Student: The target is a bacterial nucleotidyltransferase family protein: MKTNHIKVKLPKQKIADFCRRHHIRKLAVFGSALREDFRPDSDLDVLVEFEPGRTPGLAFFGMEQELSELLGRKVDLNTPQFLSSYFRDQVLAEAEVQYAEP

The starting binder is: NKKNKKKKKAILAVLKKIKKEFKKKGHPKAFKIEYFIRVIEEYVEEGDEDDEEVLEEALKIRQSFLKALKQ

This is the structural model for those sequences.
């Protein structure tokens, strides 16, 4: 099994439950959480892809708050469309998947 | 409710100004704020639902992006 590059332990079952409740088919971590300069007070950069037709509107902001509480640190929740074109392909390639639908 | 519609439009005006600054600076949240502007616009233009929850959330969104602009 490949070793986890994330500097923080994440509760995989709670993440899976969150994703199923919110119709998220894939959730991954990217950014500083994958590097040695990640700090205890660093935001967690999270990338999600929703099930087709299930993008949430204003509920997206509530999901960000909910996930932050679940993980005990501030989450910056993103979809691929939020990423600048400069970084999108690189972020998608290097992000570390925490949940994917079977 | 016309009173809440005016308030939501005022929030949109602030968010659109923040978006303009984000795009000028190449800010990483430029597309994220655009998503919320579009969503709030839909509630303003087509919303038949009770506004109070939408308005409260829109105010929180505005405050979040105001903080991001100042950092």
């Amino acid at each position: 099994m490949k070793t986890n590059h994330i500097k923080v332990k994440l509760p995989k079952q709670k993440i899976a439950d969150f994703c199923r409740r919110h119709h998220i088919r894939k959730l991954a971590v990217f950014g500083s959480a994958l590097r040695e300069d990640f700090r205890p007070d660093s935001d967690l950069d999270v990338l999600v892809e929703f099930e087709p037709g299930r993008t949430p509107g204003l509920a997206f902001f509530g999901m960000e708050q909910e996930l932050s509480e679940l993980l005990g640190r501030k989450v910056d929740l993103n979809t691929p469309q939020f990423l600048s074109s400069y970084f999108r392909d690189q972020v998608l390639a290097e992000a570390e998947v925490q949940y994917a639908e079977p | 409710n016309k009173k809440n519609k005016k308030k939501k439009k005022a929030i949109l005006a602030v968010l659109k100004k923040i978006k303009k600054e984000f795009k000028k600076k190449g800010h990483p949240k430029a597309f994220k704020i655009e998503y919320f502007i579009r969503v709030i616009e839909e509630y303003v233009e087509e919303g038949d639902e009770d506004d109070e929850e939408v308005l409260e959330e829109a105010l929180k969104i505005r405050q979040s992006f105001l903080k991001a602009l100042k950092q």

All structures and binding effects here are model predictions, and experiments might show otherwise.

Comment on whether Lys29Asn + Glu57Asp favours or disfavours binding.

Tutor: It strongly disfavours predicted binding. In the parent, loop residue Lys29 grazes target Asp76, and Glu57 in helix 3 grazes target Leu58, Phe61 and Gly62. The variant cannot be placed reliably, and such faint contacts don't explain why.

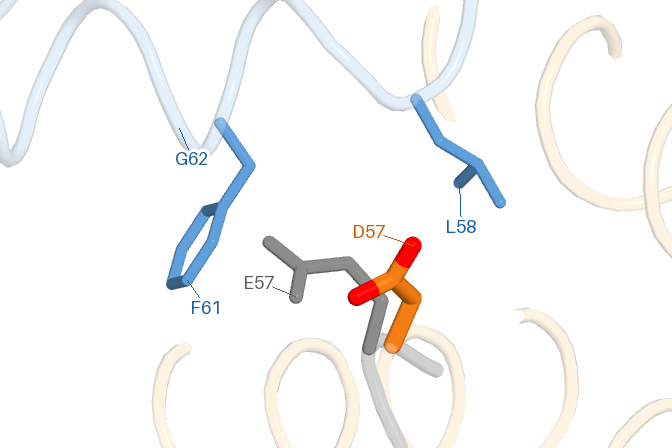
Glu57Asp laid onto the parent's pose near target Leu58, Phe61 and Gly62, with the old side chain gray, the new orange and the target blue. Dashes in these pictures mark polar contacts in a single prediction; a bond that most other predictions lack is treated as absent in the text.

Student: Tell me whether Ala10Gly affects binding.

Tutor: It doesn't appear to in the predictions. Neither residue makes steady target contact from helix 1, although binder Tyr35 stops packing against target Phe60.

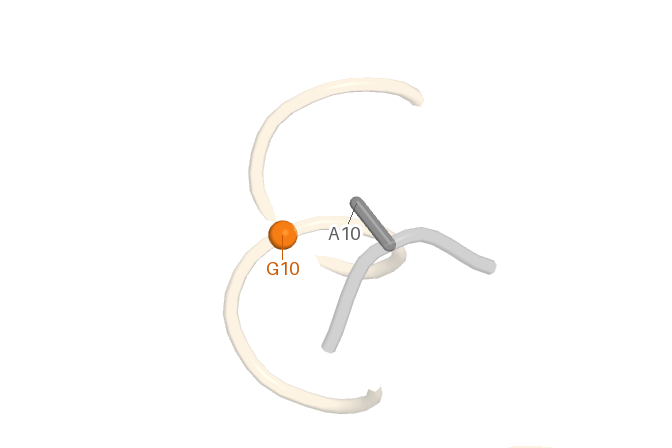
Ala10Gly, with no target residue close enough to draw.

Student: Does Lys29Gln + Phe31His make a better binder?

Tutor: No, a worse one, as modelled. It gives up the charge near target Asp76 and alters the helix 2 ring resting on target Phe82. No dependable pose emerges, and either mutation could be responsible.

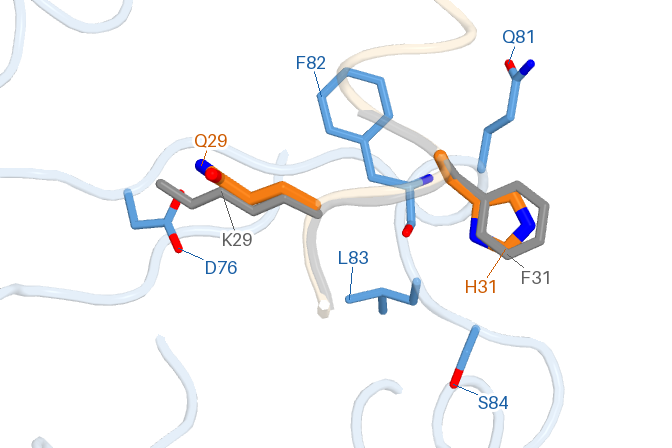
Lys29Gln + Phe31His near target Asp76 and Phe82.

Student: Would you keep or drop Tyr35Ala + Val54Thr?

Tutor: Drop it; predicted binding suffers. Tyr35, in helix 2, hydrogen-bonds to the target's Gly57 backbone and packs against Gly57, Phe60 and Phe82, while Val54 in helix 3 touches target Leu58. The variant's pose is uncertain, but losing the ring and making the valine polar could both cost packing.

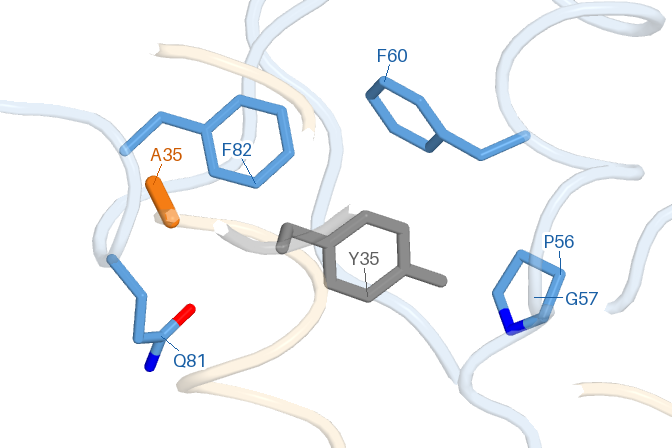
Tyr35Ala near target Gly57, Phe60 and Phe82.

Student: Determine whether binding rises after Phe31Trp + Glu57Lys.

Tutor: No, predicted binding stays flat. Trp31 keeps target Phe82, adds Phe60, Asn78, Thr79 and Leu83, and hydrogen-bonds to Asn78. Lys57 packs against target Leu58, while binder Lys32 loses target Phe82. The broader contact brings no net gain.

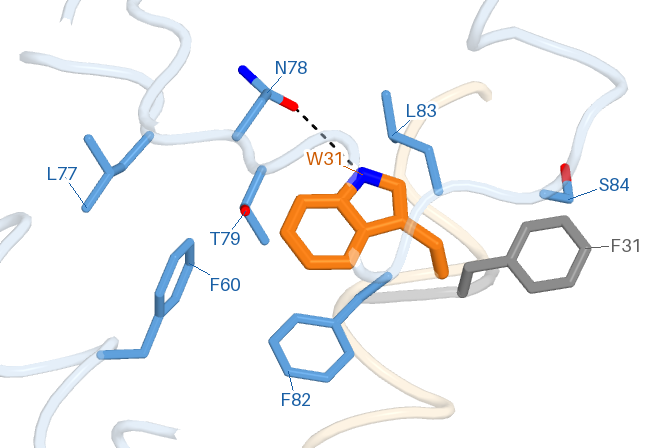
Phe31Trp among target Phe60, Asn78, Thr79, Phe82 and Leu83.

Student: Does Tyr43Phe + Glu57Gln favour or disfavour binding?

Tutor: Neither, by prediction. Phe43 in helix 2 rests on target Leu58 as the tyrosine does, suggesting the hydroxyl is dispensable. Gln57 only brushes target Phe61.

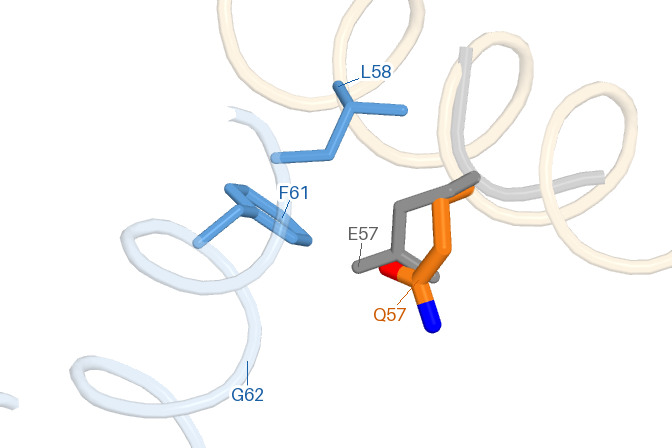
Glu57Gln near target Leu58, Phe61 and Gly62.

Student: Tell me whether Phe31Asn affects binding.

Tutor: It seems to: predicted binding improves, so this becomes the parent. Asn31 still packs against target Phe82 and now hydrogen-bonds to its backbone, which a phenyl ring cannot do. That polar link probably helps. Binder Glu57 also settles against target Phe61.

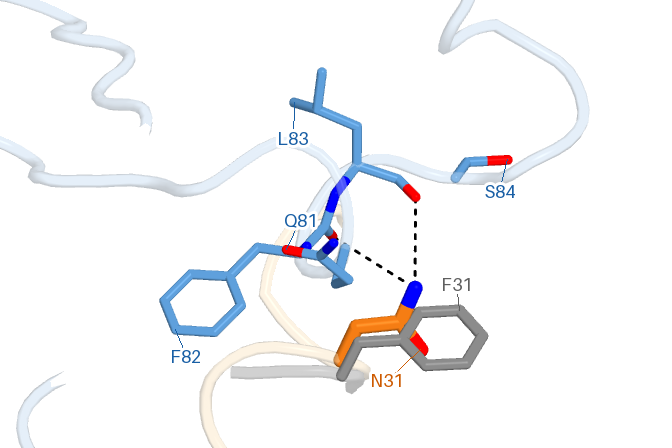
Phe31Asn beside target Gln81, Phe82 and Leu83.

Student: Does Val39Ala + Lys60Gln make a better binder?

Tutor: Yes, as modelled, and both carry forward. Ala39 in helix 2 retains target Gly57 and Leu58, and Gln60 in helix 3 retains target Phe61. Binder Ile40 now reaches target Leu58, and binder Lys29 forms a salt bridge with target Asp76. The smaller alanine may allow a closer fit, but neither mutation is tested alone.

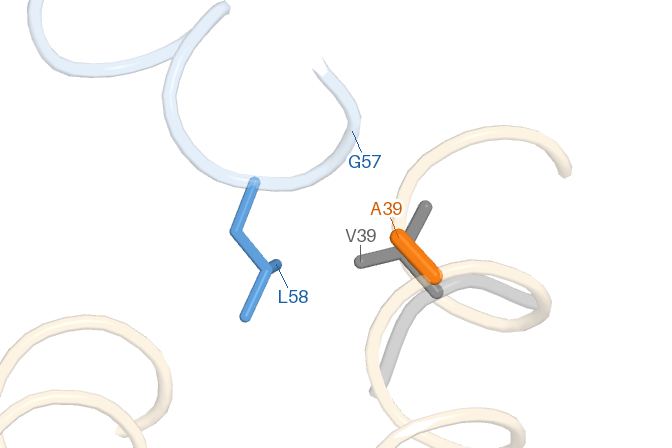
Val39Ala against target Gly57 and Leu58.

Student: Would you keep or drop Ser64Gln?

Tutor: Either way; predicted binding doesn't shift, so the parent stays. This helix 3 position trades packing on target Phe61 for a hydrogen bond to target Glu64, and binder Ile40 loses target Leu58. The changes may cancel.

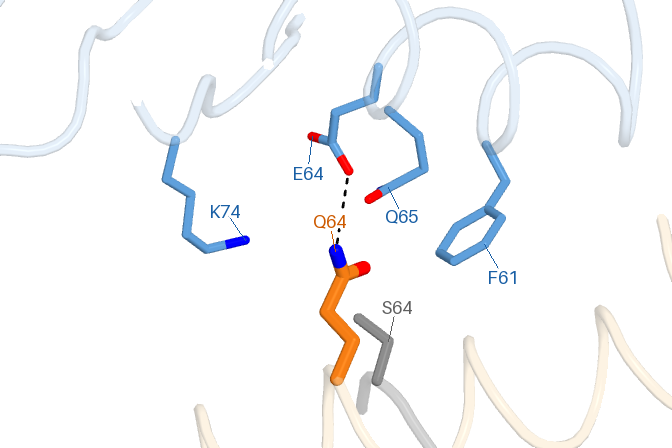
Ser64Gln near target Phe61 and Glu64.

Student: Determine whether binding rises after Tyr35Trp.

Tutor: No, predicted binding falls sharply. Trp35 touches target Thr55 and Phe82 but loses Phe60 and Gly57, including the backbone hydrogen bond. Binder Lys29 loses its salt bridge too. The site seems to suit tyrosine's shape and hydroxyl.

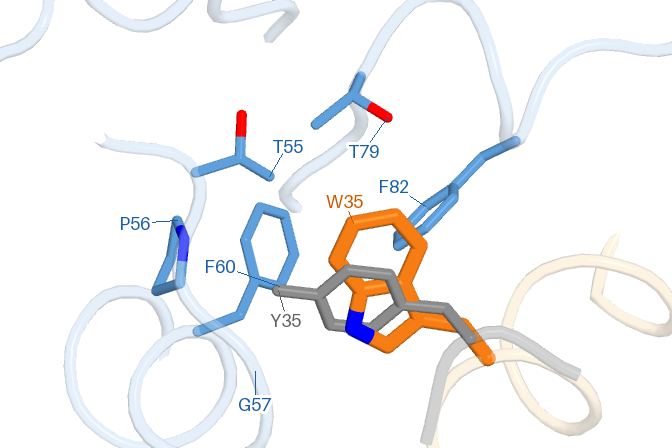
Tyr35Trp near target Thr55, Gly57, Phe60 and Phe82.

Student: Comment on whether Phe36Tyr favours or disfavours binding.

Tutor: It favours predicted binding and joins the parent. This helix 2 ring still packs against target Phe60 and Phe61, and now hydrogen-bonds to the Phe61 backbone. The hydroxyl probably adds an anchor without sacrificing aromatic contact.

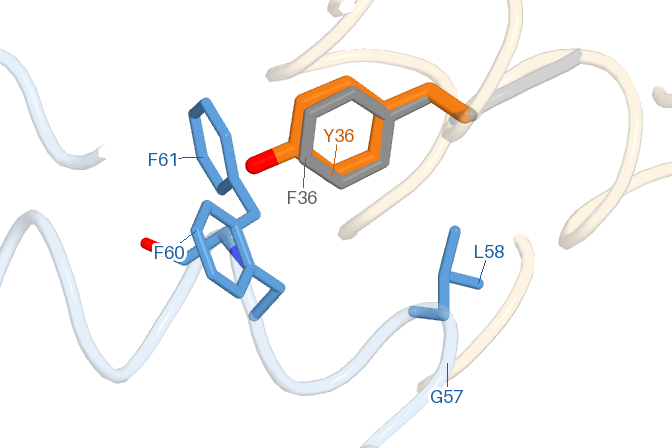
Phe36Tyr against target Phe60 and Phe61.

Student: Tell me whether Pro28Trp affects binding.

Tutor: It seems to: predicted binding weakens greatly. Pro28 skims target Phe82 from the loop, whereas Trp28 lies against target Asp76. Binder Asn31 loses a hydrogen bond the parent makes to the target's Gln81 backbone, and binder Glu57 leaves target Phe61. Replacing rigid proline with a bulky ring may disturb the start of helix 2.

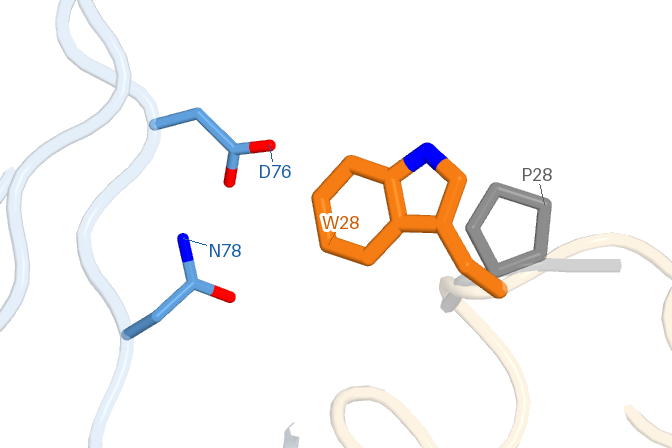
Pro28Trp near target Asp76 and Asn78.

Student: Does Asn31Leu make a better binder?

Tutor: No, a far worse one by prediction, with no trustworthy pose. Leucine is similar in size but cannot replace asparagine's hydrogen bond to the target's Gln81 backbone, which suggests the amide matters beside target Phe82.

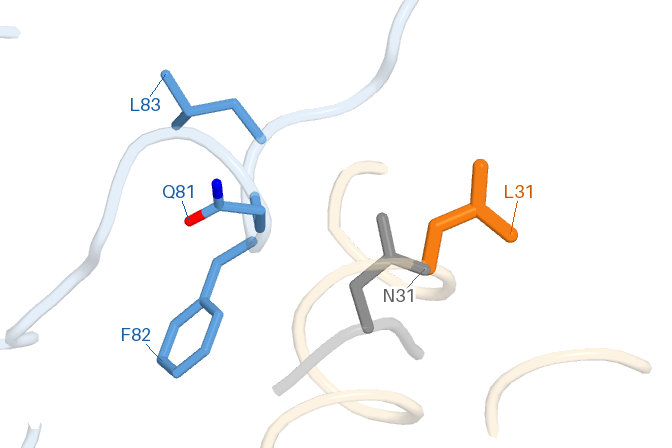
Asn31Leu laid onto the parent's pose near target Gln81, Phe82 and Leu83.

Student: Would you keep or drop Glu57Thr + Gln63Ala?

Tutor: Keep it as the new parent; predicted binding improves. Thr57 packs against target Phe61 as the glutamate does, and position 63 makes no steady target contact either way. The contacts don't explain the gain, though alanine might stabilise helix 3.

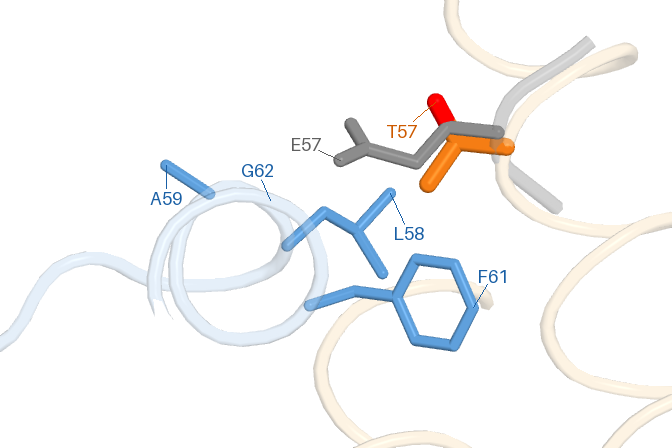
Glu57Thr near target Leu58 and Phe61.

Student: Determine whether binding rises after Val14Leu.

Tutor: No, predicted binding falls steeply. Neither residue has steady target contact, so the interface offers no explanation. The larger side chain in helix 1 may upset the binder's own packing.

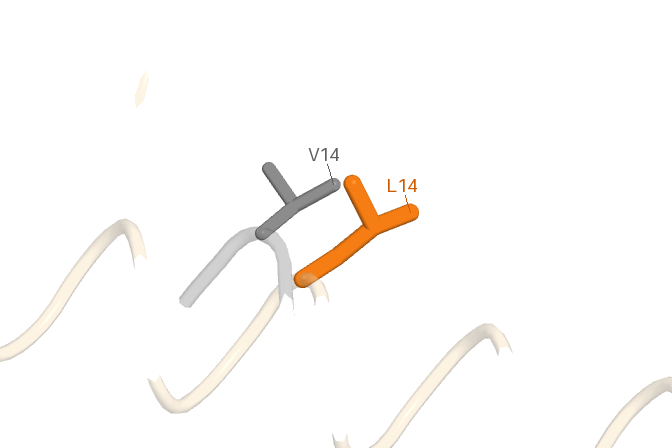
Val14Leu with the parent laid onto the variant's pose and no target residue close enough to draw.

Student: Does Ala10Gly + Leu15Ile favour or disfavour binding?

Tutor: It heavily disfavours predicted binding and leaves the pose unresolved. Neither helix 1 position has steady target contact in the parent. Ala10Gly alone is neutral in the starting binder, so Leu15Ile or the combination may strain this parent's fold.

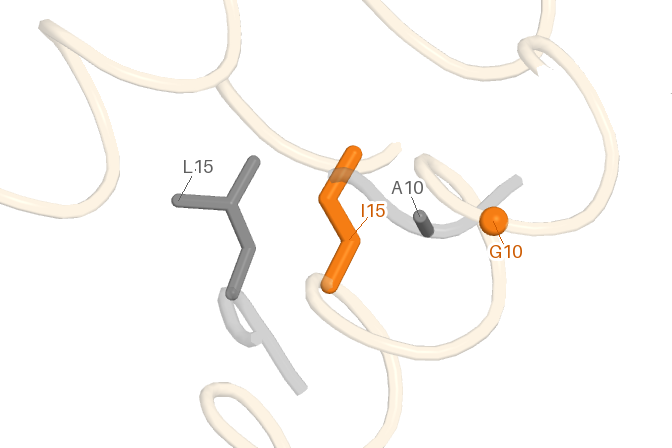
Ala10Gly + Leu15Ile, with no target residue close enough to draw.

Student: Tell me whether Tyr35Leu + Ser64Phe affects binding.

Tutor: It seems to: predicted binding weakens greatly. Leu35 keeps target Phe60 and Phe82 but loses the packing and hydrogen bond at Gly57. Phe64, like the serine, touches target Phe61. Binder Lys29 gains a salt bridge to target Asp76, but binder Asn31 loses its bond to target Gln81. Losing tyrosine is a plausible cause, though Ser64Phe may contribute.

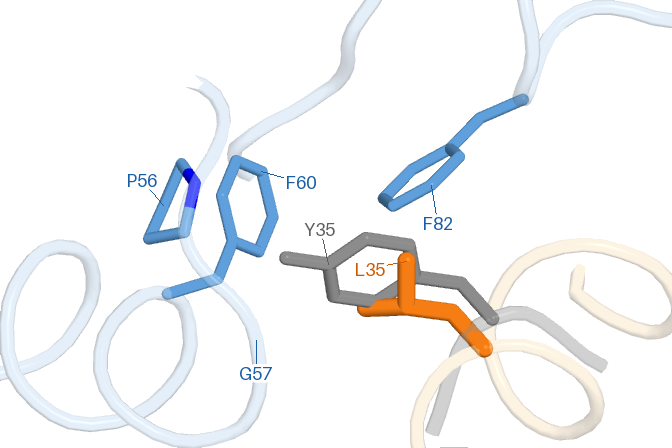
Tyr35Leu near target Gly57, Phe60 and Phe82.

Student: Which design is best overall?

Tutor: The one carrying Phe31Asn + Phe36Tyr + Val39Ala + Glu57Thr + Lys60Gln + Gln63Ala. It is predicted to bind far better than the start, with a confidently modelled interface.

Its sequence is: NKKNKKKKKAILAVLKKIKKEFKKKGHPKANKIEYYIRAIEEYVEEGDEDDEEVLETALQIRASFLKALKQ

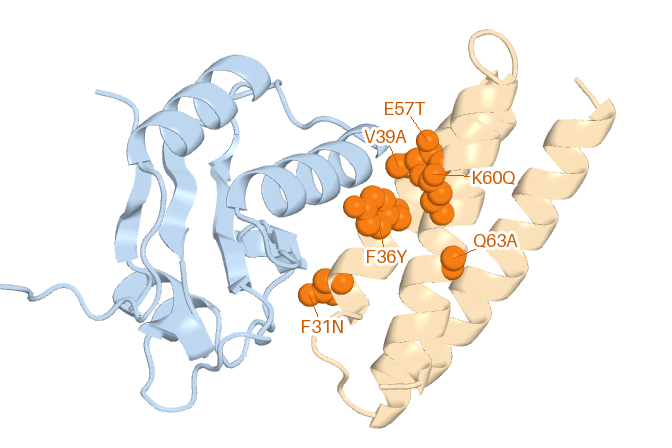
The final complex, with the target pale blue, the binder pale orange and side chains that differ from the start as orange spheres.

Student: What does this target want from a binder?

Tutor: The predictions favour covering the target's hydrophobic Leu58, Phe60, Phe61 and Phe82 while hydrogen-bonding to nearby backbone. Binder helix 2 does most of this, with a small amide at 31 bonding to target Gln81 and Phe82, and tyrosines at 35 and 36 bonding to target Gly57 and Phe61. Binder Lys32, never varied, forms salt bridges with target Glu64 and Asp76 and bonds to the Leu77 backbone.

Target Leu58 is met by the binder's small Ala39, nonpolar Ile40 and a ring at 43, either tyrosine or phenylalanine. From helix 3, uncharged Thr57, Gln60, Ile61 and Ser64 surround target Phe61.

The predictions argue against replacing binder Tyr35, putting leucine at 31 or tryptophan at 28, and assuming helix 1 is safe to change because it makes no steady target contact.